Designing an antibody Fv against a Hyphomicrobiales threonine aldolase

The target was threonine aldolase from Hyphomicrobiales, possibly a single domain of it: MIFSSDNWSGAAQFDAYFAGDLWLNLARHANAMAAHLAEGITASKTSRLAWQADTNEVFAILKKDVAAKLRQRGAIFYDWPVPQDLDGSLAPDEGLHRLVTSFATRADDVDLFVSAC

The starting Fv, numbered sequentially along each chain, was: VH: EVQLQQSGTVLARPGTSVKMSCKASGYTFTKYAMHWVKQRPGQGLEWIGSINPKNGITNYKQKFKGKAKLTAVTSASTAYMEVNSLTNEDSAVYYCTRESFAGAFDYWGQGTLVTVSA VL: DIQMTQTTSSLSASLGDRVTIGCRASQDILKAVNWYQQKPDGAVRLLIYYASFRRSGVPSRFSGSGSGTHFSLTISNLEQEDIGTYFCHQGFGLVVTFGSGTKLEIK

This is the structural model for those sequences.
């Protein structure tokens, strides 16, 4: 389950090949996956959002052991530098992470991610 | 908390116009399209059109083009709809609703009742 | 324009029942279907987006399914508060359309 922008090369190629309505709905797919991911994280016991999701990017505050467990299960996502306006609001065992969805993100991938949160 | 607060009930005469408002709060107004939906008594939901508050671009259902006019004032976080040349067929509840980045209408105003009678 | 058809205009069911409300699109719209509940007082809320994702705060007894042209909303373990009218909505095209609605009553 991949939540990084490094796998978006297919989206650009796809946009050049297909009609505009299809491209728009592939973007809506990525946004729907991000919305689903963000709602799952918000409802979780251990994890929360750093701010509201409004694109295909979700910024999550995860405990370090939760992040390690997710990566052990095959999740791919980046650590993100804590911005100044959030400095001091994270516990020492928490980190900020950027999660990116795409047209290729499956709902099952989102559900597996959220289940560890 | 996201809220859409609509203006109050309107009693209007045929041939006049009405302008109703939808004040948004709890989110960045310019990031989300605002939609308007009509519901006549005992009937379903009918889409009127949308506005992108950042740039003022509108889309209308064909039957409402020239009949409804959508505007937005970003400094007041308020969307407006004006319906002209009122007839009995314009008697309805009018809702504003926000389009989420996922394409659904995730927040709705309480509705504005417009009654047109001679 | 994309037509959205809800063939059942009203539905009467008992508390605790499982009900299914259908919606059909006139063309393939992938998963671009959303479901709304309108309470008797007129208040409208989003229940399901993108065919099957439940909005935060919506009870788990609501579920959605489907893709392409056939979609459904299922309410399990029906409760008194579920009285209202249910609309599907396609978000695929530039012109938005709703189904005609299915009114749910508790007998």
């Amino acid at each position: 389950m991949i939540f990084s922008s490094d796998n978006w090369s297919g989206a650009a190629q796809f946009d050049a090949y297909f009609a505009g309505d299809l491209w728009l709905n592939l973007a809506r797919h990525a946004n729907a996956m991000a919305a689903h991911l963000a709602e799952g994280i918000t409802a979780s016991k251990t994890s929360r959002l750093a701010w509201q999701a409004d694109t295909n990017e979700v910024f999550a505050i995860l405990k370090k052991d939760v992040a390690a467990k997710l990566r052990q299960r095959g999740a791919i996502f980046y650590d993100w530098p804590v911005p100044q306006d959030l400095d001091g609001s994270l516990a020492p065992d928490e980190g900020l992470h950027r999660l990116v969805t795409s047209f290729a993100t499956r709902a099952d991938d989102v559900d597996l991610f959220v289940s560890a949160c | 908390e996201v809220q859409l607060q609509q203006s109050g009930t309107v009693l209007a005469r045929p041939g006049t116009s009405v302008k109703m408002s939808c004040k948004a709060s709890g989110y960045t107004f310019t990031k989300y399209a605002m939609h308007w939906v009509k519901q006549r008594p005992g009937q379903g939901l009918e889409w009127i059109g949308s506005i992108n508050p950042k740039n003022g671009i509108t889309n209308y259902k064909q039957k409402f083009k020239g009949k409804a006019k959508l505007t937005a004032v970003t400094s007041a976080s308020t969307a407006y709809m004006e319906v002209n040349s009122l007839t009995n067929e314009d008697s309805a509840v009018y809702y504003c609703t926000r389009e989420s980045f996922a394409g659904a209408f995730d927040y709705w105003g309480q509705g504005t009742l417009v009654t047109v009678s001679a | 324009d994309i037509q959205m058809t809800q063939t059942t205009s009203s539905l009467s069911a008992s508390l605790g029942d499982r009900v299914t409300i259908g919606c059909r699109a006139s063309q393939d719209i992938l998963k671009a279907v959303n479901w709304y509940q309108q309470k008797p007082d007129g208040a409208v809320r989003l229940l399901i987006y993108y065919a099957s994702f439940r909005r935060s705060g919506v009870p788990s007894r609501f579920s959605g399914s489907g893709s392409g042209t056939h979609f459904s909303l299922t309410i399990s373990n029906l409760e008194q508060e579920d009285i209202g009218t249910y609309f599907c909505h396609q978000g695929f095209g530039l012109v938005v359309t709703f189904g005609s609605g299915t009114k749910l009553e508790i007998k």

All structures and binding outcomes described here were predicted by computer, not measured.

(1) The first mutant combined heavy-chain E99D with light-chain R54N + S56G + F92Y. E99 and R54 had grazed target R28 and E39, respectively. S56 had hydrogen-bonded to E39 through its backbone, and F92 had done likewise to R28 while resting on N25. Predicted affinity decreased, and the starting design remained the running best. No reliable pose emerged to show which replacement was responsible.

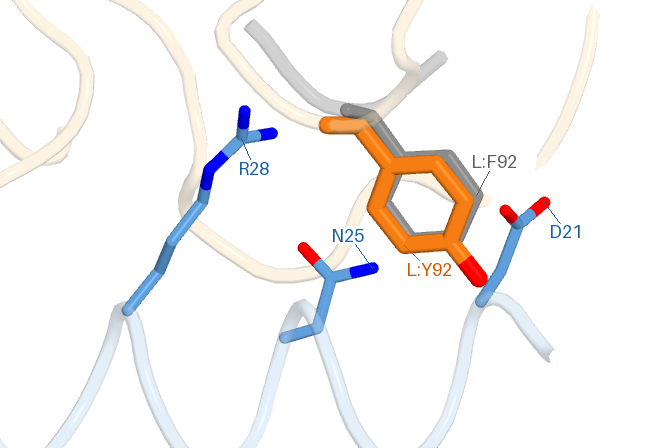
Light-chain F92Y near target D21, N25 and R28, with the old side chain in gray, the new one in orange and target residues in blue. The close-ups each come from a single predicted structure, whose polar contacts are dashed; the description keeps to bonds found in a majority of the models.

(2) Light-chain F53Q replaced a CDR-L2 ring that lay against target A32, M33, H36 and A107. The mutant came out far behind in the prediction and could not be placed with confidence. Polar glutamine was probably a poor substitute on this largely nonpolar helical patch.

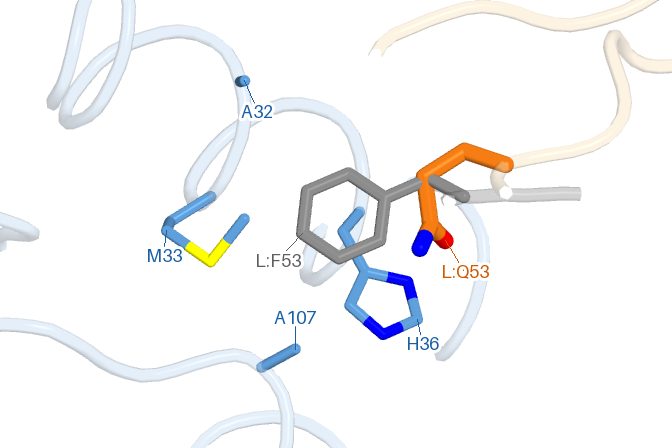
Light-chain F53Q with target A32, M33, H36 and A107.

(3) Light-chain G91R added a side chain in CDR-L3, where glycine had made a backbone hydrogen bond to target R28. Predicted affinity increased, and this became the running best. R91 kept the bond and lay against R28, while light-chain F92 gained a backbone bond to target N25. The added contact apparently outweighed the repulsion between neighboring positive charges.

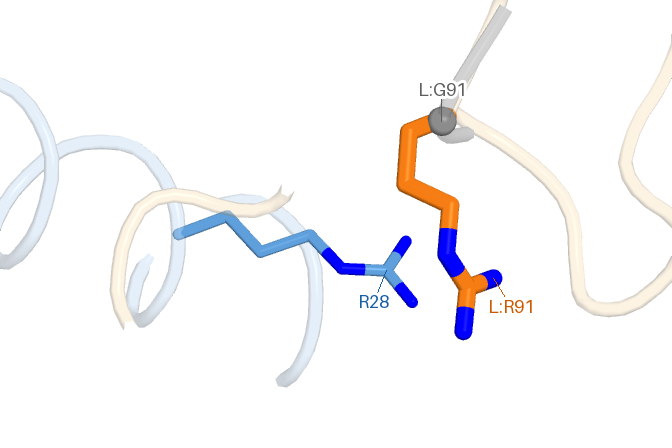
Light-chain G91R beside target R28.

(4) Light-chain Y50G removed a CDR-L2 tyrosine that hydrogen-bonded to target H29 and covered H29, A32 and M33. The calculation strongly disfavored it and gave no dependable pose. Glycine offers neither a ring nor a hydroxyl, and losing both likely explained the result.

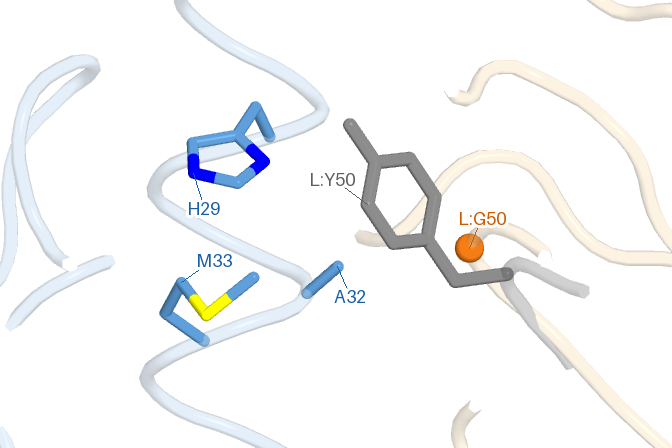
Light-chain Y50G with target H29, A32 and M33.

(5) Heavy-chain F101L was joined by light-chain Y49L + R54F + G93S. F101, in CDR-H3, had made a backbone bond to target N31 and touched N31, A34, A35, A53, D54 and T55. Framework Y49 had rested on target A35 and E39, hydrogen-bonding to E39 and the H36 backbone. R54 and G93 had only brushed the target. The mutant was expected to be a much weaker binder, and its placement was uncertain. Leucine could not reproduce the tyrosine's hydrogen bonding, one possible cause among several.

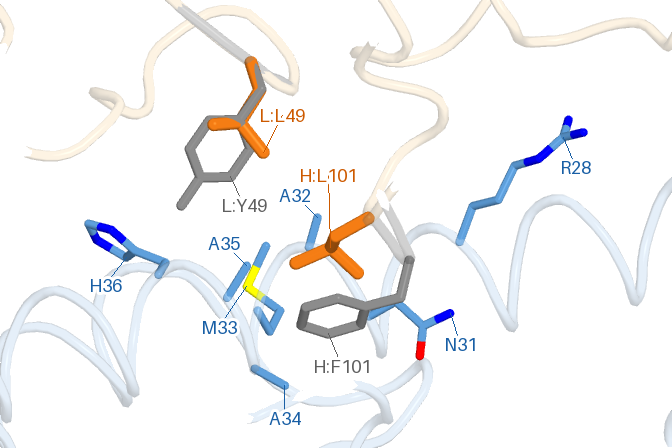
Heavy-chain F101L and light-chain Y49L, laid onto the earlier design's pose, with target R28 and N31 through H36.

(6) Heavy-chain Y32H + I57K + F101G was paired with light-chain R91S. Y32 had grazed target Q52 and D54, I57 had no lasting contact, and F101 and R91 had lain against the N31 region and R28, respectively. Predicted affinity was essentially unchanged, so the running best stood. G101 and S91 kept their backbone bonds without the packing. The salt bridge from heavy-chain K31 to target D54 disappeared, but one formed from heavy-chain E99 to target R28, perhaps compensating.

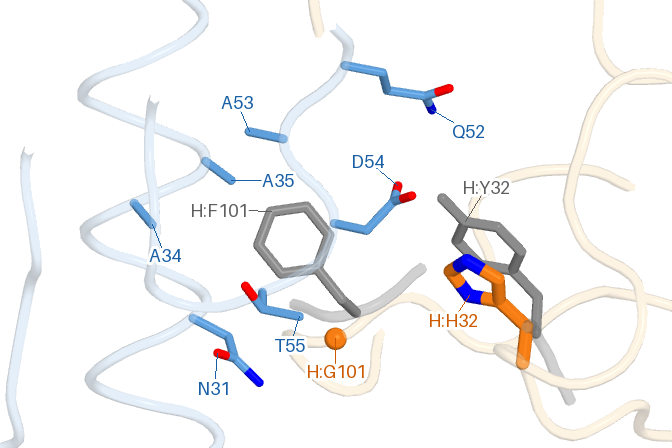
Heavy-chain F101G and Y32H with target N31, A34, A35 and Q52 through T55.

(7) Heavy-chain F101K came with light-chain A32L + F53L + R91M. Light-chain A32 had made no regular contact, whereas F101, F53 and R91 had rested on the target around N31, M33 and R28, respectively. The combination was expected to hurt and was dropped. L32 reached target N25 and R28, M91 stayed against R28, and K101 touched N31 and D54. L53, however, lost target M33 and A107, and this thinner coverage may have contributed.

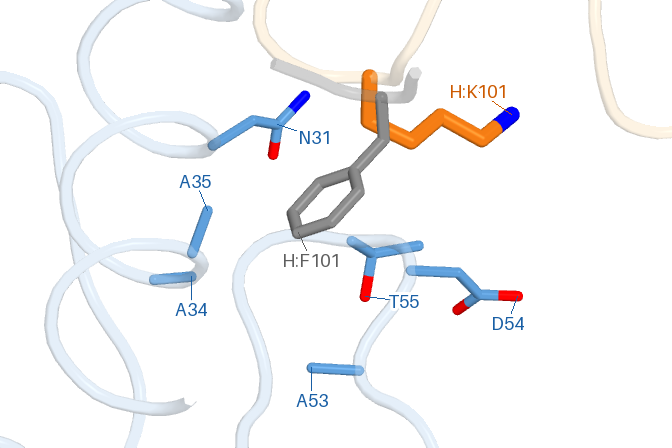
Heavy-chain F101K with target N31, A34, A35, A53, D54 and T55.

(8) Light-chain Y49N + Y50G + S56R + F92Y altered both tyrosines lying along target H29 to E39, together with residues making backbone bonds to E39 (S56) and to N25 and R28 (F92). Predicted affinity fell sharply, and no credible pose was found. Y50G had been heavily penalized alone and could have sufficed here.

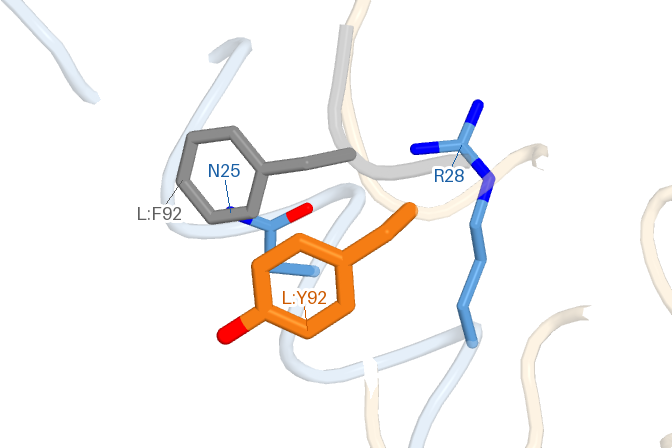
Light-chain F92Y with target N25 and R28.

(9) Heavy-chain F101S, made alone, removed the ring that spanned target N31, A34, A35 and A53 through T55. The mutant came out about level in the prediction and was not adopted. Serine retained the backbone bond and packing at N31 and added a hydrogen bond to the D54 backbone. Despite its broad contact, the ring seemed dispensable, since a small polar residue served about as well.

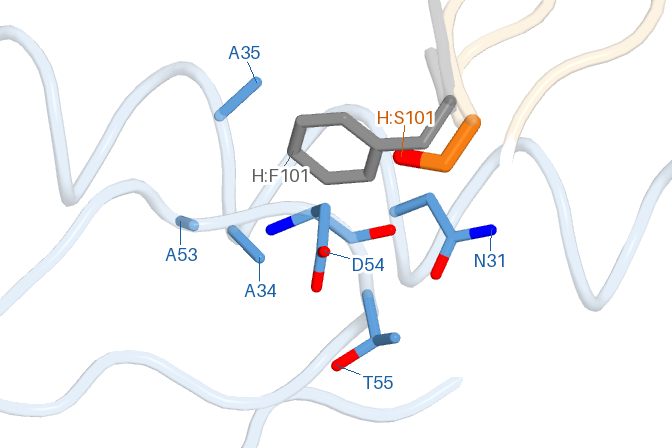
Heavy-chain F101S with target N31, A34, A35, A53, D54 and T55.

(10) In light-chain Y49F + Y50Q + S56I + G93R, the original tyrosines had hydrogen-bonded to target H36 and E39 (Y49) and H29 (Y50). S56 had bonded to E39, and G93 had skimmed R28. This mutant was strongly disfavored by the calculation, with no trustworthy pose. Losing the hydroxyl at 49 and the ring at 50 plausibly mattered, though neither effect was isolated.

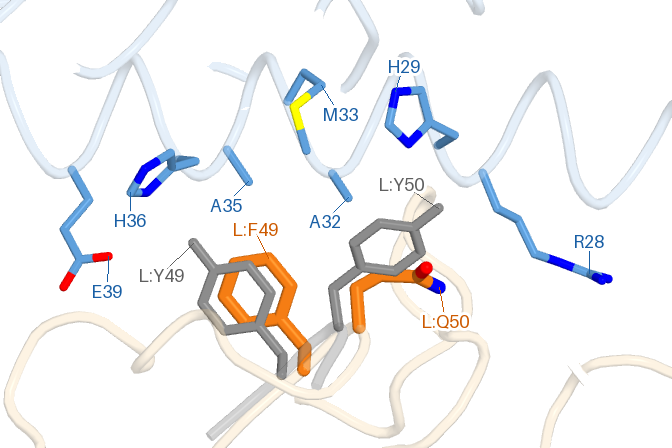
Light-chain Y49F and Y50Q with target R28, H29, A32, M33, A35, H36 and E39.

(11) Heavy-chain K54E + F101L accompanied light-chain F53L + F92Y. K54 had no persistent contact, while the phenylalanines had sat against the target around N31 (F101), M33 (F53) and N25 (F92). The mutant came out behind in the prediction and was set aside. The pose shifted, L101 touched only target N31 and D54, and Y92 lost the backbone bond to R28. L53 again missed M33 and A107, suggesting that leucine was too small for this patch.

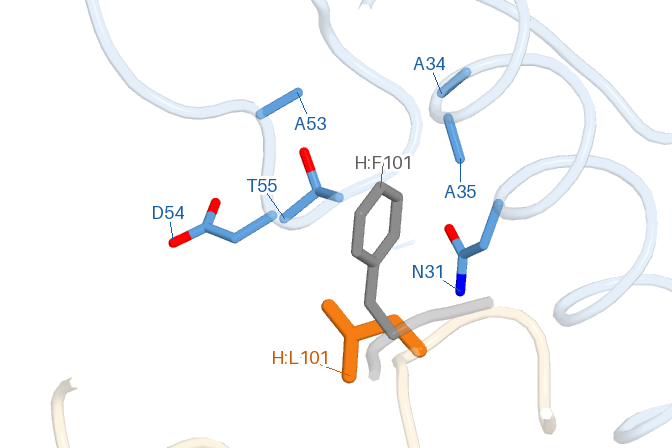
Heavy-chain F101L with target N31, A34, A35, A53, D54 and T55.

(12) Heavy-chain Y32H + F101K was combined with light-chain K31E + R91S. Y32 had lightly touched target Q52 and D54, light-chain K31 had no stable contact, and F101 and R91 had rested on the N31 region and R28. The mutant was expected to be a weaker binder and was not kept. H32 lost contact, K101 touched N31 and D54, and S91 retained only its backbone bond. Mutant 6 had tolerated both Y32H and R91S, and the contacts did not explain the difference.

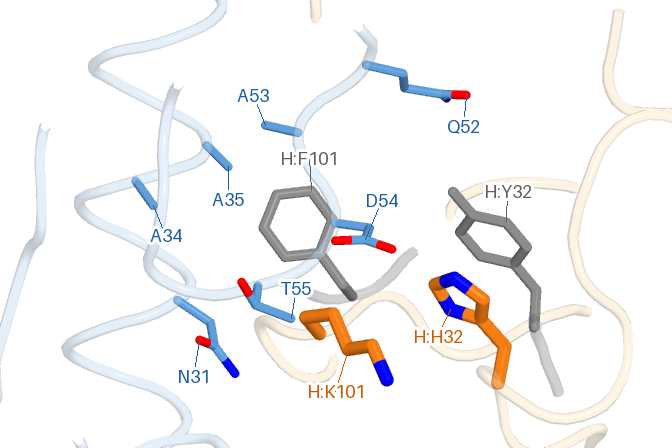
Heavy-chain F101K and Y32H with target N31, A34, A35 and Q52 through T55.

(13) Heavy-chain F101K was tried with light-chain I29V + R55P + L94I. F101 had covered the region from target N31 to D54, I29 had no steady partner, and R55 and L94 had just reached target E39 and L24, respectively. The calculation favored this mutant, and all four replacements entered the running best. I94 settled against target D21 and light-chain Y49 gained contact with target A32, although light-chain S56 and F92 lost backbone bonds to E39 and R28. K101 touched N31 and D54, where its positive charge might suit the aspartate, but it had also appeared in disfavored mutants. No single replacement could be credited.

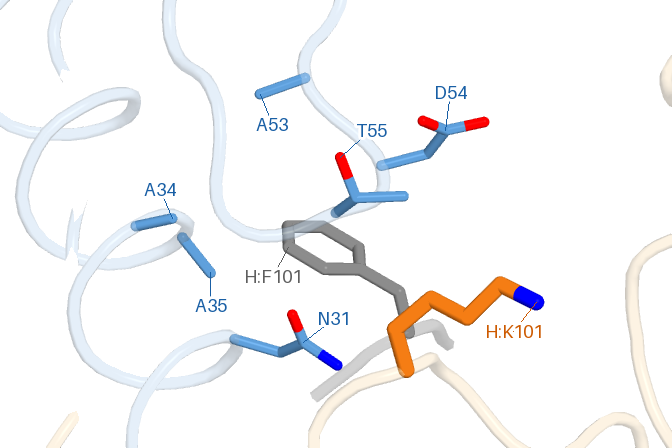
Heavy-chain F101K with target N31, A34, A35, A53, D54 and T55.

(14) Heavy-chain A33N was added with light-chain L30E + S56Q + V96T. Only S56 had any consistent contact, a glancing one with target E39. Predicted affinity rose, and the mutant became the running best. Q56 brushed target E39 and T42, while the other new residues made no lasting contact. Light-chain G93 gained backbone bonds to target N25 and R28 as F92 lost its bond to N25, so the benefit may have come indirectly, through an adjustment of CDR-L3.

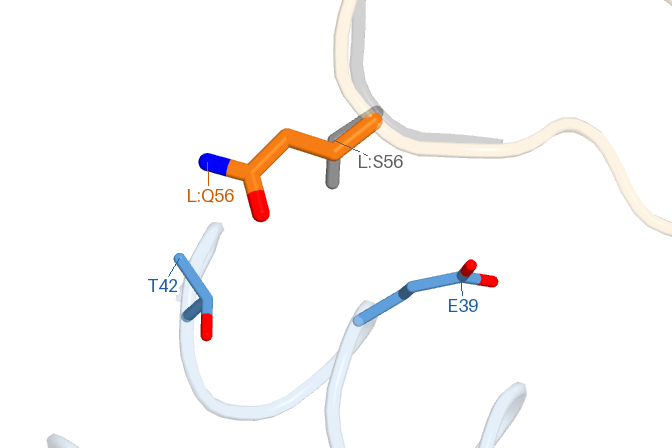
Light-chain S56Q with target E39 and T42.

Mutant 14 was the best design overall, far ahead of the start in the prediction and with a confidently modelled interface. It carried heavy-chain A33N + F101K and light-chain I29V + L30E + R55P + S56Q + G91R + L94I + V96T.

Its sequence was: VH: EVQLQQSGTVLARPGTSVKMSCKASGYTFTKYNMHWVKQRPGQGLEWIGSINPKNGITNYKQKFKGKAKLTAVTSASTAYMEVNSLTNEDSAVYYCTRESKAGAFDYWGQGTLVTVSA VL: DIQMTQTTSSLSASLGDRVTIGCRASQDVEKAVNWYQQKPDGAVRLLIYYASFRPQGVPSRFSGSGSGTHFSLTISNLEQEDIGTYFCHQRFGIVTTFGSGTKLEIK

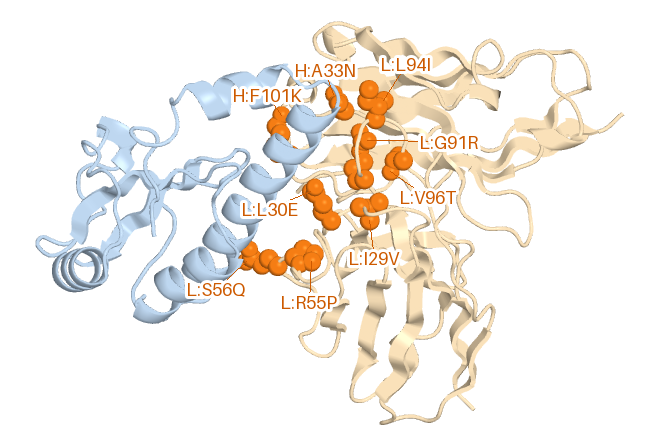
The final complex, with the target in pale blue, the binder in pale orange and side chains that differ from the start as orange spheres.

The predictions favored, above all, aromatic side chains at light-chain 49, 50 and 53, covering the target helix from H29 to E39. Tyrosines at 49 and 50 supplied hydrogen bonds as well as packing, and phenylalanine at 53 reached target M33 and A107. Smaller or nonaromatic residues here were best avoided: every mutant that altered these positions fell behind, although Y49 was never tested alone.

Near target D21 to R28, the calculation preferred arginine to glycine at light-chain 91, though serine was tolerated in one combination. The best design also used backbone bonds from light-chain G93 and packing from F92 and I94, while F92Y appeared only in disfavored combinations. Heavy-chain K31 and E99 provided complementary charges for target D54 and R28. Heavy-chain 101 was permissive, keeping its backbone bond to target N31 with side chains from glycine to lysine, so the predictions left room for variation there.